# A minibinder at the surface of a bacterial arginase

The starting design was a helical minibinder of 73 residues, and the prediction could not settle on how it sat against its target, an arginase from Gammaproteobacteria.

Target sequence: MPRTFDVIGAPFNQLGCYPTSENTVEGLRRLNEGSWMGLTEWMAVRNQRWGADIRDLGDVQPTQKVLDMIAQAQKELALKHYCDELKNKVIASYQNQRVPITLGGDHSIAVGTVQAALEYYQKQQGKRVAVIWVDAHADCNNSLASNLHGKPLALLMDQYSHNGWQVEPALALNPRDVYYVAVRDLMPNEHQLMQRYDMVNFDMAMIESLGIDWVLKQLLAKVEQEYDHVYLSFDYDALDGSVFRSCATPNVGGLSAREALHLVYGIAQHPKFIGADFVEYLPEKEGEEVSKELMIKLIDAVWGFRA

Starting binder sequence: GLAQDAKETAQDFLEADEDPRYARDFDPDNVKQALAALEEGIEKGEDGEIDLSDDDLERARRGRDYLKAWLAR

Structure prediction before any mutation:
Amino acid sequence: MPRTFDVIGAPFNQLGCYPTSENTVEGLRRLNEGSWMGLTEWMAVRNQRWGADIRDLGDVQPTQKVLDMIAQAQKELALKHYCDELKNKVIASYQNQRVPITLGGDHSIAVGTVQAALEYYQKQQGKRVAVIWVDAHADCNNSLASNLHGKPLALLMDQYSHNGWQVEPALALNPRDVYYVAVRDLMPNEHQLMQRYDMVNFDMAMIESLGIDWVLKQLLAKVEQEYDHVYLSFDYDALDGSVFRSCATPNVGGLSAREALHLVYGIAQHPKFIGADFVEYLPEKEGEEVSKELMIKLIDAVWGFRA
Amino acid sequence: GLAQDAKETAQDFLEADEDPRYARDFDPDNVKQALAALEEGIEKGEDGEIDLSDDDLERARRGRDYLKAWLAR
């Protein structure tokens, strides 16, 4: 049976180092004047001419209550409220047997999307979920002073002990179920946490020496042998900063377009794939058409159209 | 708790003082909150209300001064 897909917008960028109220998901959807690229048009063509079943469910917008909490520096509480709503939207797709593809926003929205998978599959059904985290960064910064967009894994793993943040044990992400790809830019406290739990990292040195296909095969073998499901969280800043700059922190020495397409396609075609998010798009003036083409092609690979 | 928050905040700051790249993720609102926690932890540690070693107090004072400077930029 071919899979069916729900696209969910999560244009929540208020907790990163370049906060914005701009709807960056609409920026991805829109067919720009003078540009042949827009996600809405691509999905329509895939549905009409290629037999895909992709529905755009619109955006989970931050409520005024969430925005007021942010203005009052209650950012953990704001994130929890936003991500609880996002989680419910993602769970509704699972309940309808459709694959949720969530478009961020910064990476903090992964708290909602990963918790949805953990709630629906791990807590309710006793299933094991692997999380593949493709990123230049480890996103497990558990310091009080740092931005929340660098903390989603610390929050998910219950490794953040400030401002009343708690994760019930049945929803806590086990650090050993996280599989990093392309991580190359670490804070000291993130490195310490990764060492404490012996977290798996397919770093750029390994990708360079063994190839992205080898990494994909290792990931899929692990998923096949030990997990019921796999979730993909893809940060665009995993891409090499010389070819992709439409993010807060472009980072040189990352994945090529071909490496990222191969990885995303391979994961998404696996029978145990249950969903993905694509995060950290921020518009910039130069190179925007190339960045948008790459983002659309990465998303398009999820539903089987490999560029 | 307050003593643990002060220790963790001080450690994060000391790493950033050695390498400014580690402050790149600091958020002004979160830094203000961290500074307030350090100031309260220092006060109560000096008063004996919470258990902070002399070494922890010195780290916390350095962290406070760094965060004040960071916010002033």

Every structure and every effect on binding described here was computed, and none was measured. Each variant carried one mutation in the binder and was compared with the reference, meaning the best design up to that point.

## Helices 2 and 3

R24I, in helix 2, ranked lower than the starting design. It exchanged a long, positively charged side chain for a branched hydrophobic one, but neither version docked convincingly, so there were no contacts to explain the difference.

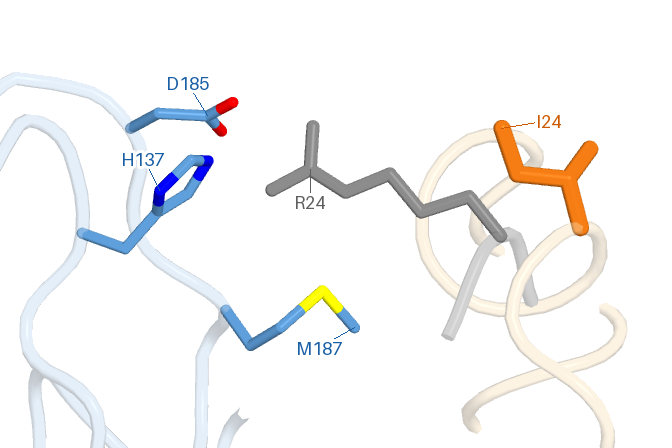
R24I with target H137, D185 and M187, showing the old side chain in gray, the new one in orange and target residues in blue. The close-ups each come from a single predicted structure, whose polar contacts are dashed; some don't hold up in repeat predictions, and the text doesn't count them.

N30G, in helix 3, was predicted to bind better and became the reference. The binder now took up a defined position, with G30 just brushing target L144 and A145. Removing the side chain probably let the helix lie closer to this target loop.

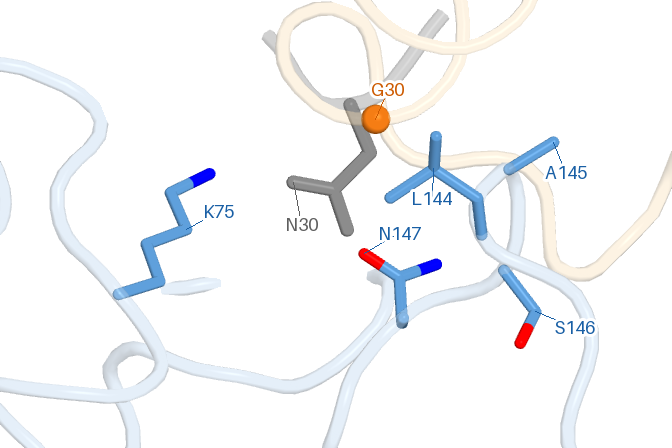
N30G beside target K75 and residues L144 to N147.

Q33R, a turn further along, scored far below the reference. Q33 had rested against target L144 while hydrogen bonding to target N163 and the backbone of A73. With arginine, the binder could no longer be placed reliably. A longer, positive side chain may have fitted poorly where a neutral amide had bridged neighbouring loops.

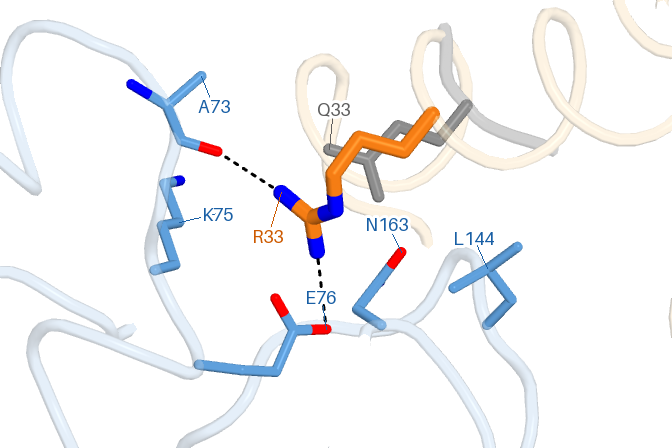
Q33R among target A73, K75, E76, L144 and N163.

## Helix 1 and the loop between helices 2 and 3

With E15D, in helix 1, the modelled interaction got stronger, and the mutation was kept. The glutamate had only grazed target P188 and Q192, whereas the aspartate settled against P188. Since the charge was unchanged, the shorter reach seemed to suit the space beside the proline ring.

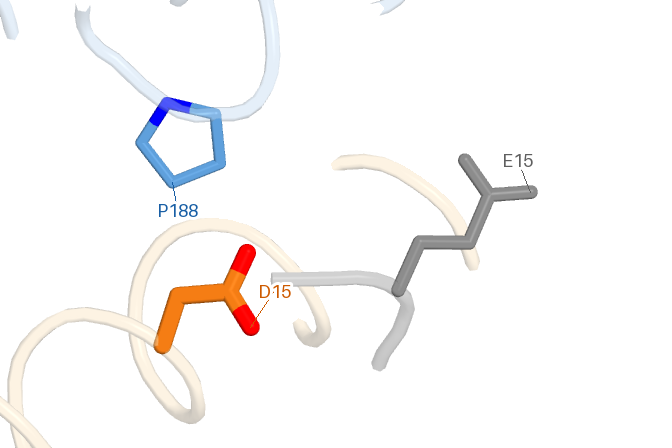
E15D next to target P188, with the old binder laid onto the new pose.

D25V, in the binder's loop, came out behind. Its backbone hydrogen bonds to target N147 survived, but the side-chain bonds to target N147 and H149 disappeared, as did the packing against N147. Binder R24 also lost contact with target M187. Either the missing polar contacts or the bulk of a branched side chain could have been responsible.

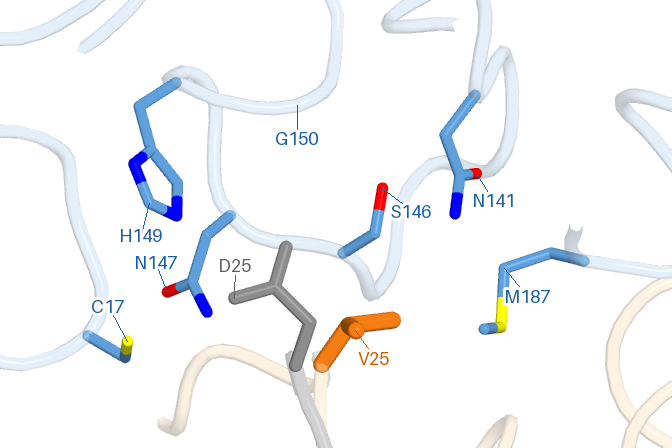
D25V with target residues including N147, H149 and M187.

## Helix 3 along target L144 and A145

A37L ranked higher and was carried forward. The alanine had made no persistent contact, while leucine reached just far enough to touch target L144 and H162. A little extra hydrophobic cover was a plausible source of the gain, although the contact was light.

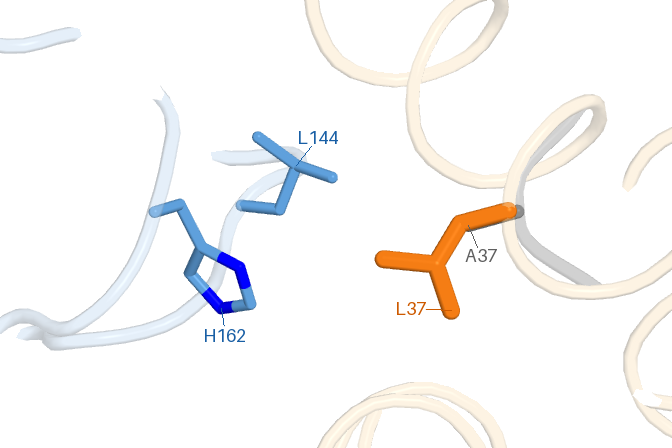
A37L with target L144 and H162.

G30N, which restored the starting residue, was predicted to bind far worse. Where glycine had skimmed target L144 and A145, asparagine pressed on A145 and hydrogen bonded to the backbone of target S146. These added contacts did not explain the loss, but both comparisons at this position suggested that making room for asparagine cost more than it returned.

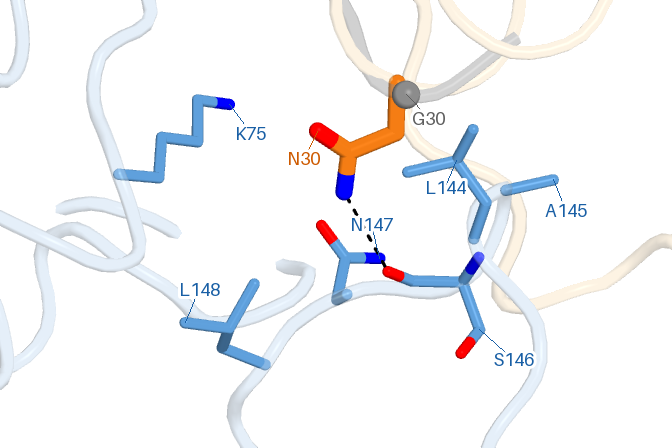
G30N beside target K75 and residues L144 to L148.

## Helix 2 and the adjoining loop

R21Y, in helix 2, weakened the modelled interaction. The arginine had made only glancing contact with target M187, and the tyrosine instead lay against target D185 and hydrogen bonded to it. The contacts alone gave no reason for the drop, though losing a positive charge near that acidic residue may have mattered.

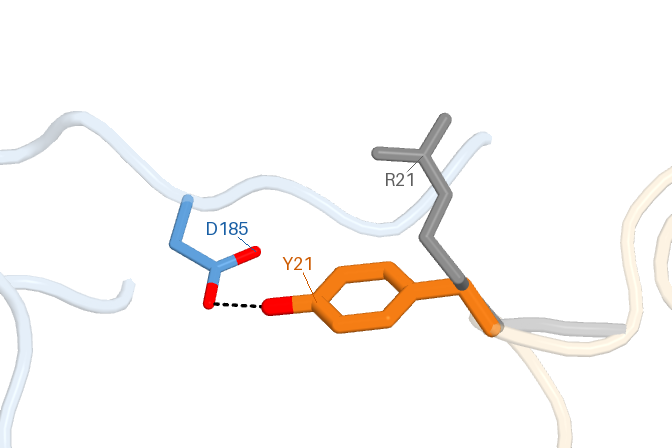
R21Y next to target D185.

The loop mutation D27P came out far behind the reference. D27 had formed a salt bridge with target K75, shared a backbone hydrogen bond with target A145 and leaned on N147. Proline lay against target A145, S146 and N147, but with neither a charge nor a backbone NH it lost both polar links, which likely accounted for much of the damage. The disturbance also spread: binder D25 rearranged its bonding to target N147, and binder R24 and D29 lost their packing against target M187 and K75, respectively.

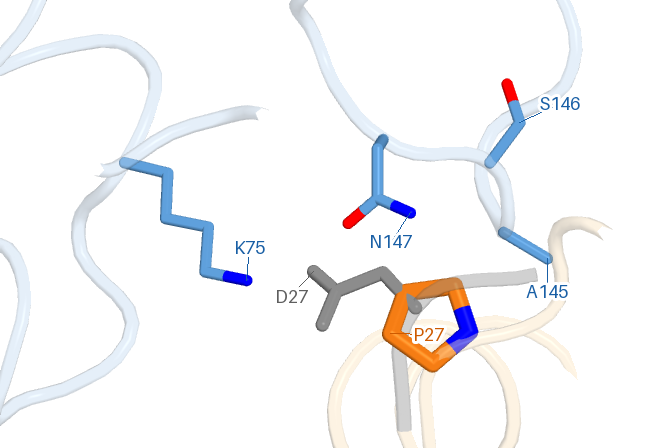
D27P with target K75, A145, S146 and N147.

Y22G, back in helix 2, scored below the reference. The tyrosine had covered target M187 and P188, while glycine scarcely reached M187, and binder R24 lost its hold there too. The ring apparently provided a useful nonpolar surface, and glycine may also have loosened the helix.

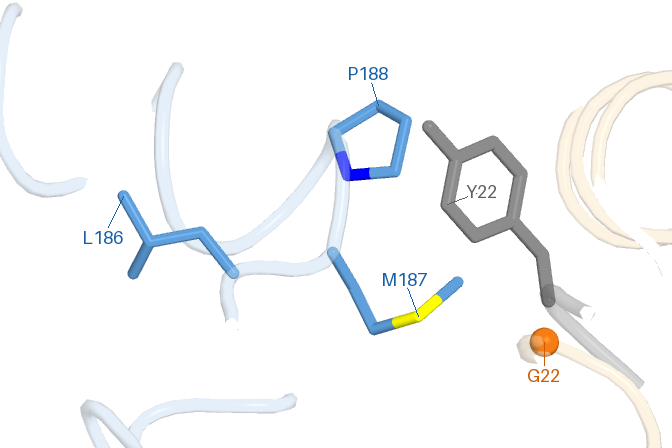
Y22G facing target L186, M187 and P188.

## Around target K75 and A145

D29H, near the start of helix 3, ranked lower. The aspartate had nestled against target A73 and K75 and formed a salt bridge with the lysine. Histidine retained only the A73 contact, and binder Q33 lost its hydrogen bond to that residue's backbone. A mostly neutral ring was presumably a poor substitute for the carboxylate.

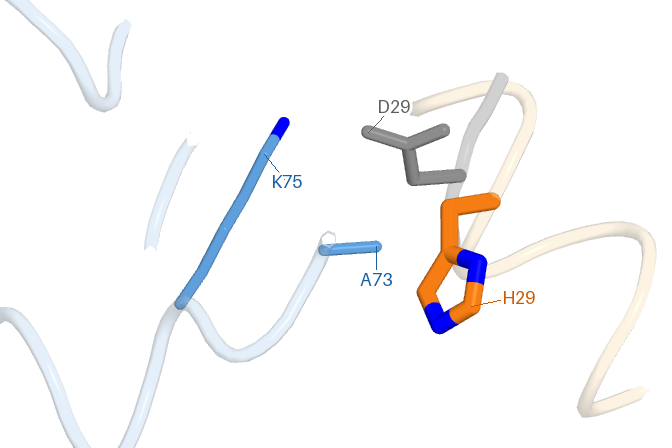
D29H beside target A73 and K75.

D29Q was also predicted to bind worse. Glutamine stayed against target A73 but gave up both the packing and the salt bridge with K75. That a flexible, polar side chain fell short as well pointed to the negative charge as the useful feature.

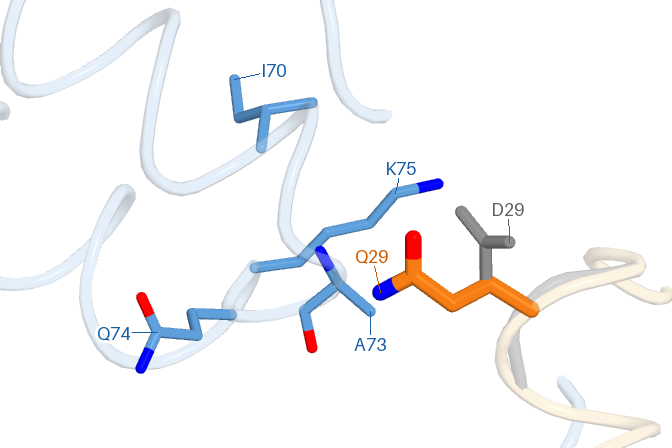
D29Q with target I70, A73, Q74 and K75.

F13I, in helix 1, came out ahead in the prediction and became the reference. Phenylalanine had rested on target A145, which isoleucine touched only lightly, but binder L37 now packed properly against target L144. The smaller side chain may have allowed helix 3 to seat itself better, so that the benefit appeared away from the mutation.

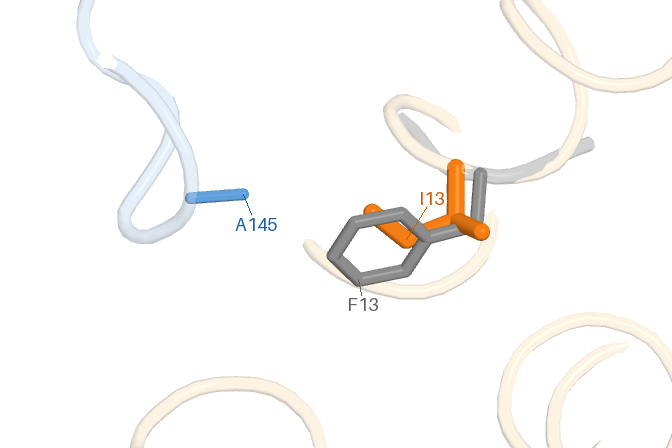
F13I next to target A145.

With D29R, the modelled interaction got far weaker. Arginine kept the contact with target A73 but lost the aspartate's packing and salt bridge with K75, and binder D27 lost its own bridge to that lysine. Reversing the charge probably repelled K75, consistent with a heavier penalty than histidine or glutamine had incurred.

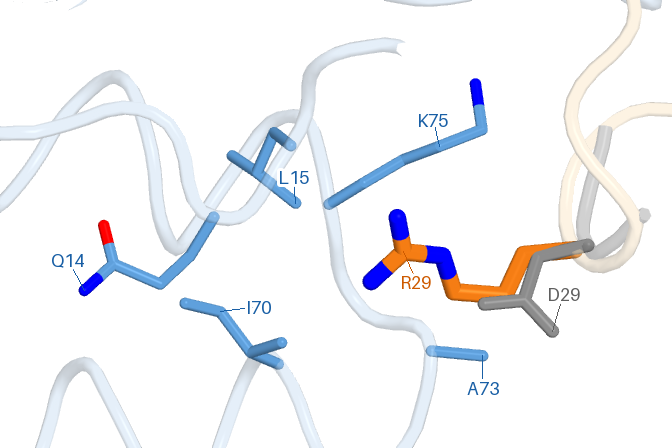
D29R among target Q14, L15, I70, A73 and K75.

## Around target N147 and M187

D25G scored about level with the reference, which therefore kept its aspartate. Glycine preserved the backbone hydrogen bonds to target N147 and lost the side-chain bonds to N147 and H149, while binder A34 gained packing against target A145. Those side-chain bonds thus appeared dispensable, or at least easily offset, and valine's earlier penalty more likely came from its shape.

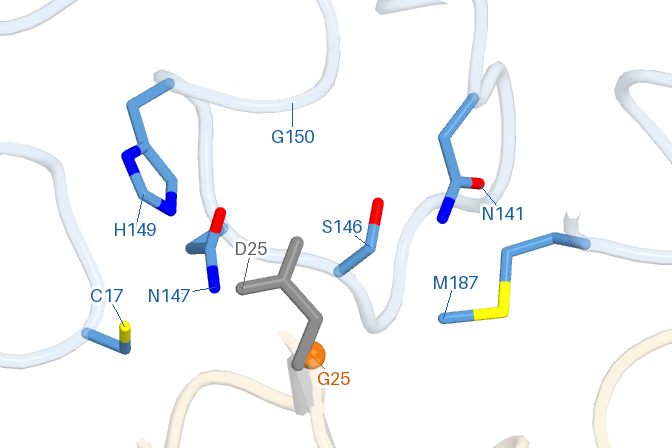
D25G with target residues including S146, N147 and H149.

Y22W ranked below the reference. Tryptophan kept the tyrosine's contacts with target M187 and P188 and added L186. Elsewhere, however, binder D5, R24 and L37 lost their packing against target H162, M187 and L144, respectively. The larger ring may have shifted the binder enough to loosen distant parts of the interface.

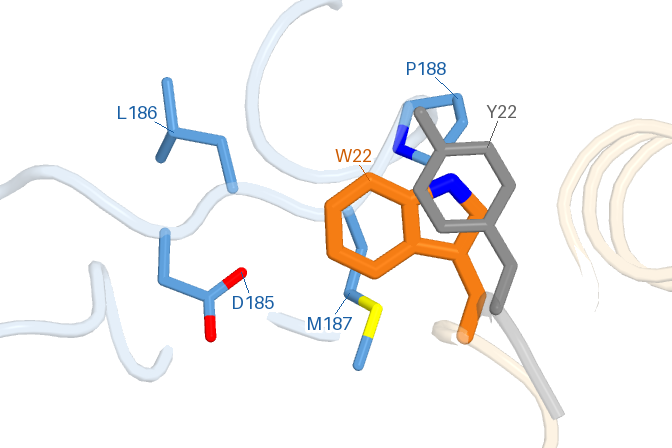
Y22W facing target D185, L186, M187 and P188.

## The interface as a whole

The best design carried F13I+E15D+N30G+A37L. It ranked far higher than the start, and its interface was predicted with confidence.

Final binder sequence: GLAQDAKETAQDILDADEDPRYARDFDPDGVKQALALLEEGIEKGEDGEIDLSDDDLERARRGRDYLKAWLAR

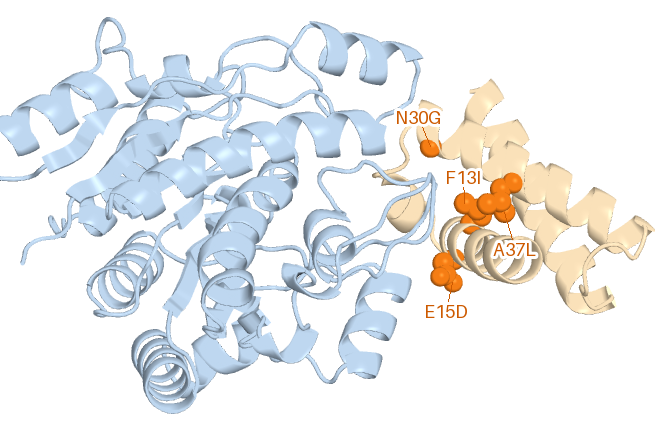
The whole final complex, with the target in pale blue, the binder in pale orange and side chains that differ from the start as orange spheres.

The predictions favored a binder whose loop paired backbone to backbone with the target, joining binder positions 25 and 27 to target N147 and A145. Position 25 accepted aspartate or glycine, but valine fared worse. Aspartates at 27 and 29 shared target K75, and the rankings argued against proline at 27 and against neutral or, especially, positive residues at 29.

Along helix 3, the preferred residues were glycine at 30, where space seemed tight, glutamine at 33 to bridge target A73 and N163, and leucine at 37 against target L144. Asparagine at 30 and arginine at 33 carried large predicted penalties. In helix 2, tyrosine at 22 suited target M187 and P188 better than glycine or tryptophan did, and arginine was preferred at both 21 and 24, with R24 forming a salt bridge to target D185 in the final model. Helix 1 did better with the smaller isoleucine at 13 and aspartate at 15. Overall, the predictions favored matched charges and side chains sized to let the whole binder sit close, even over replacements that made extra local contacts.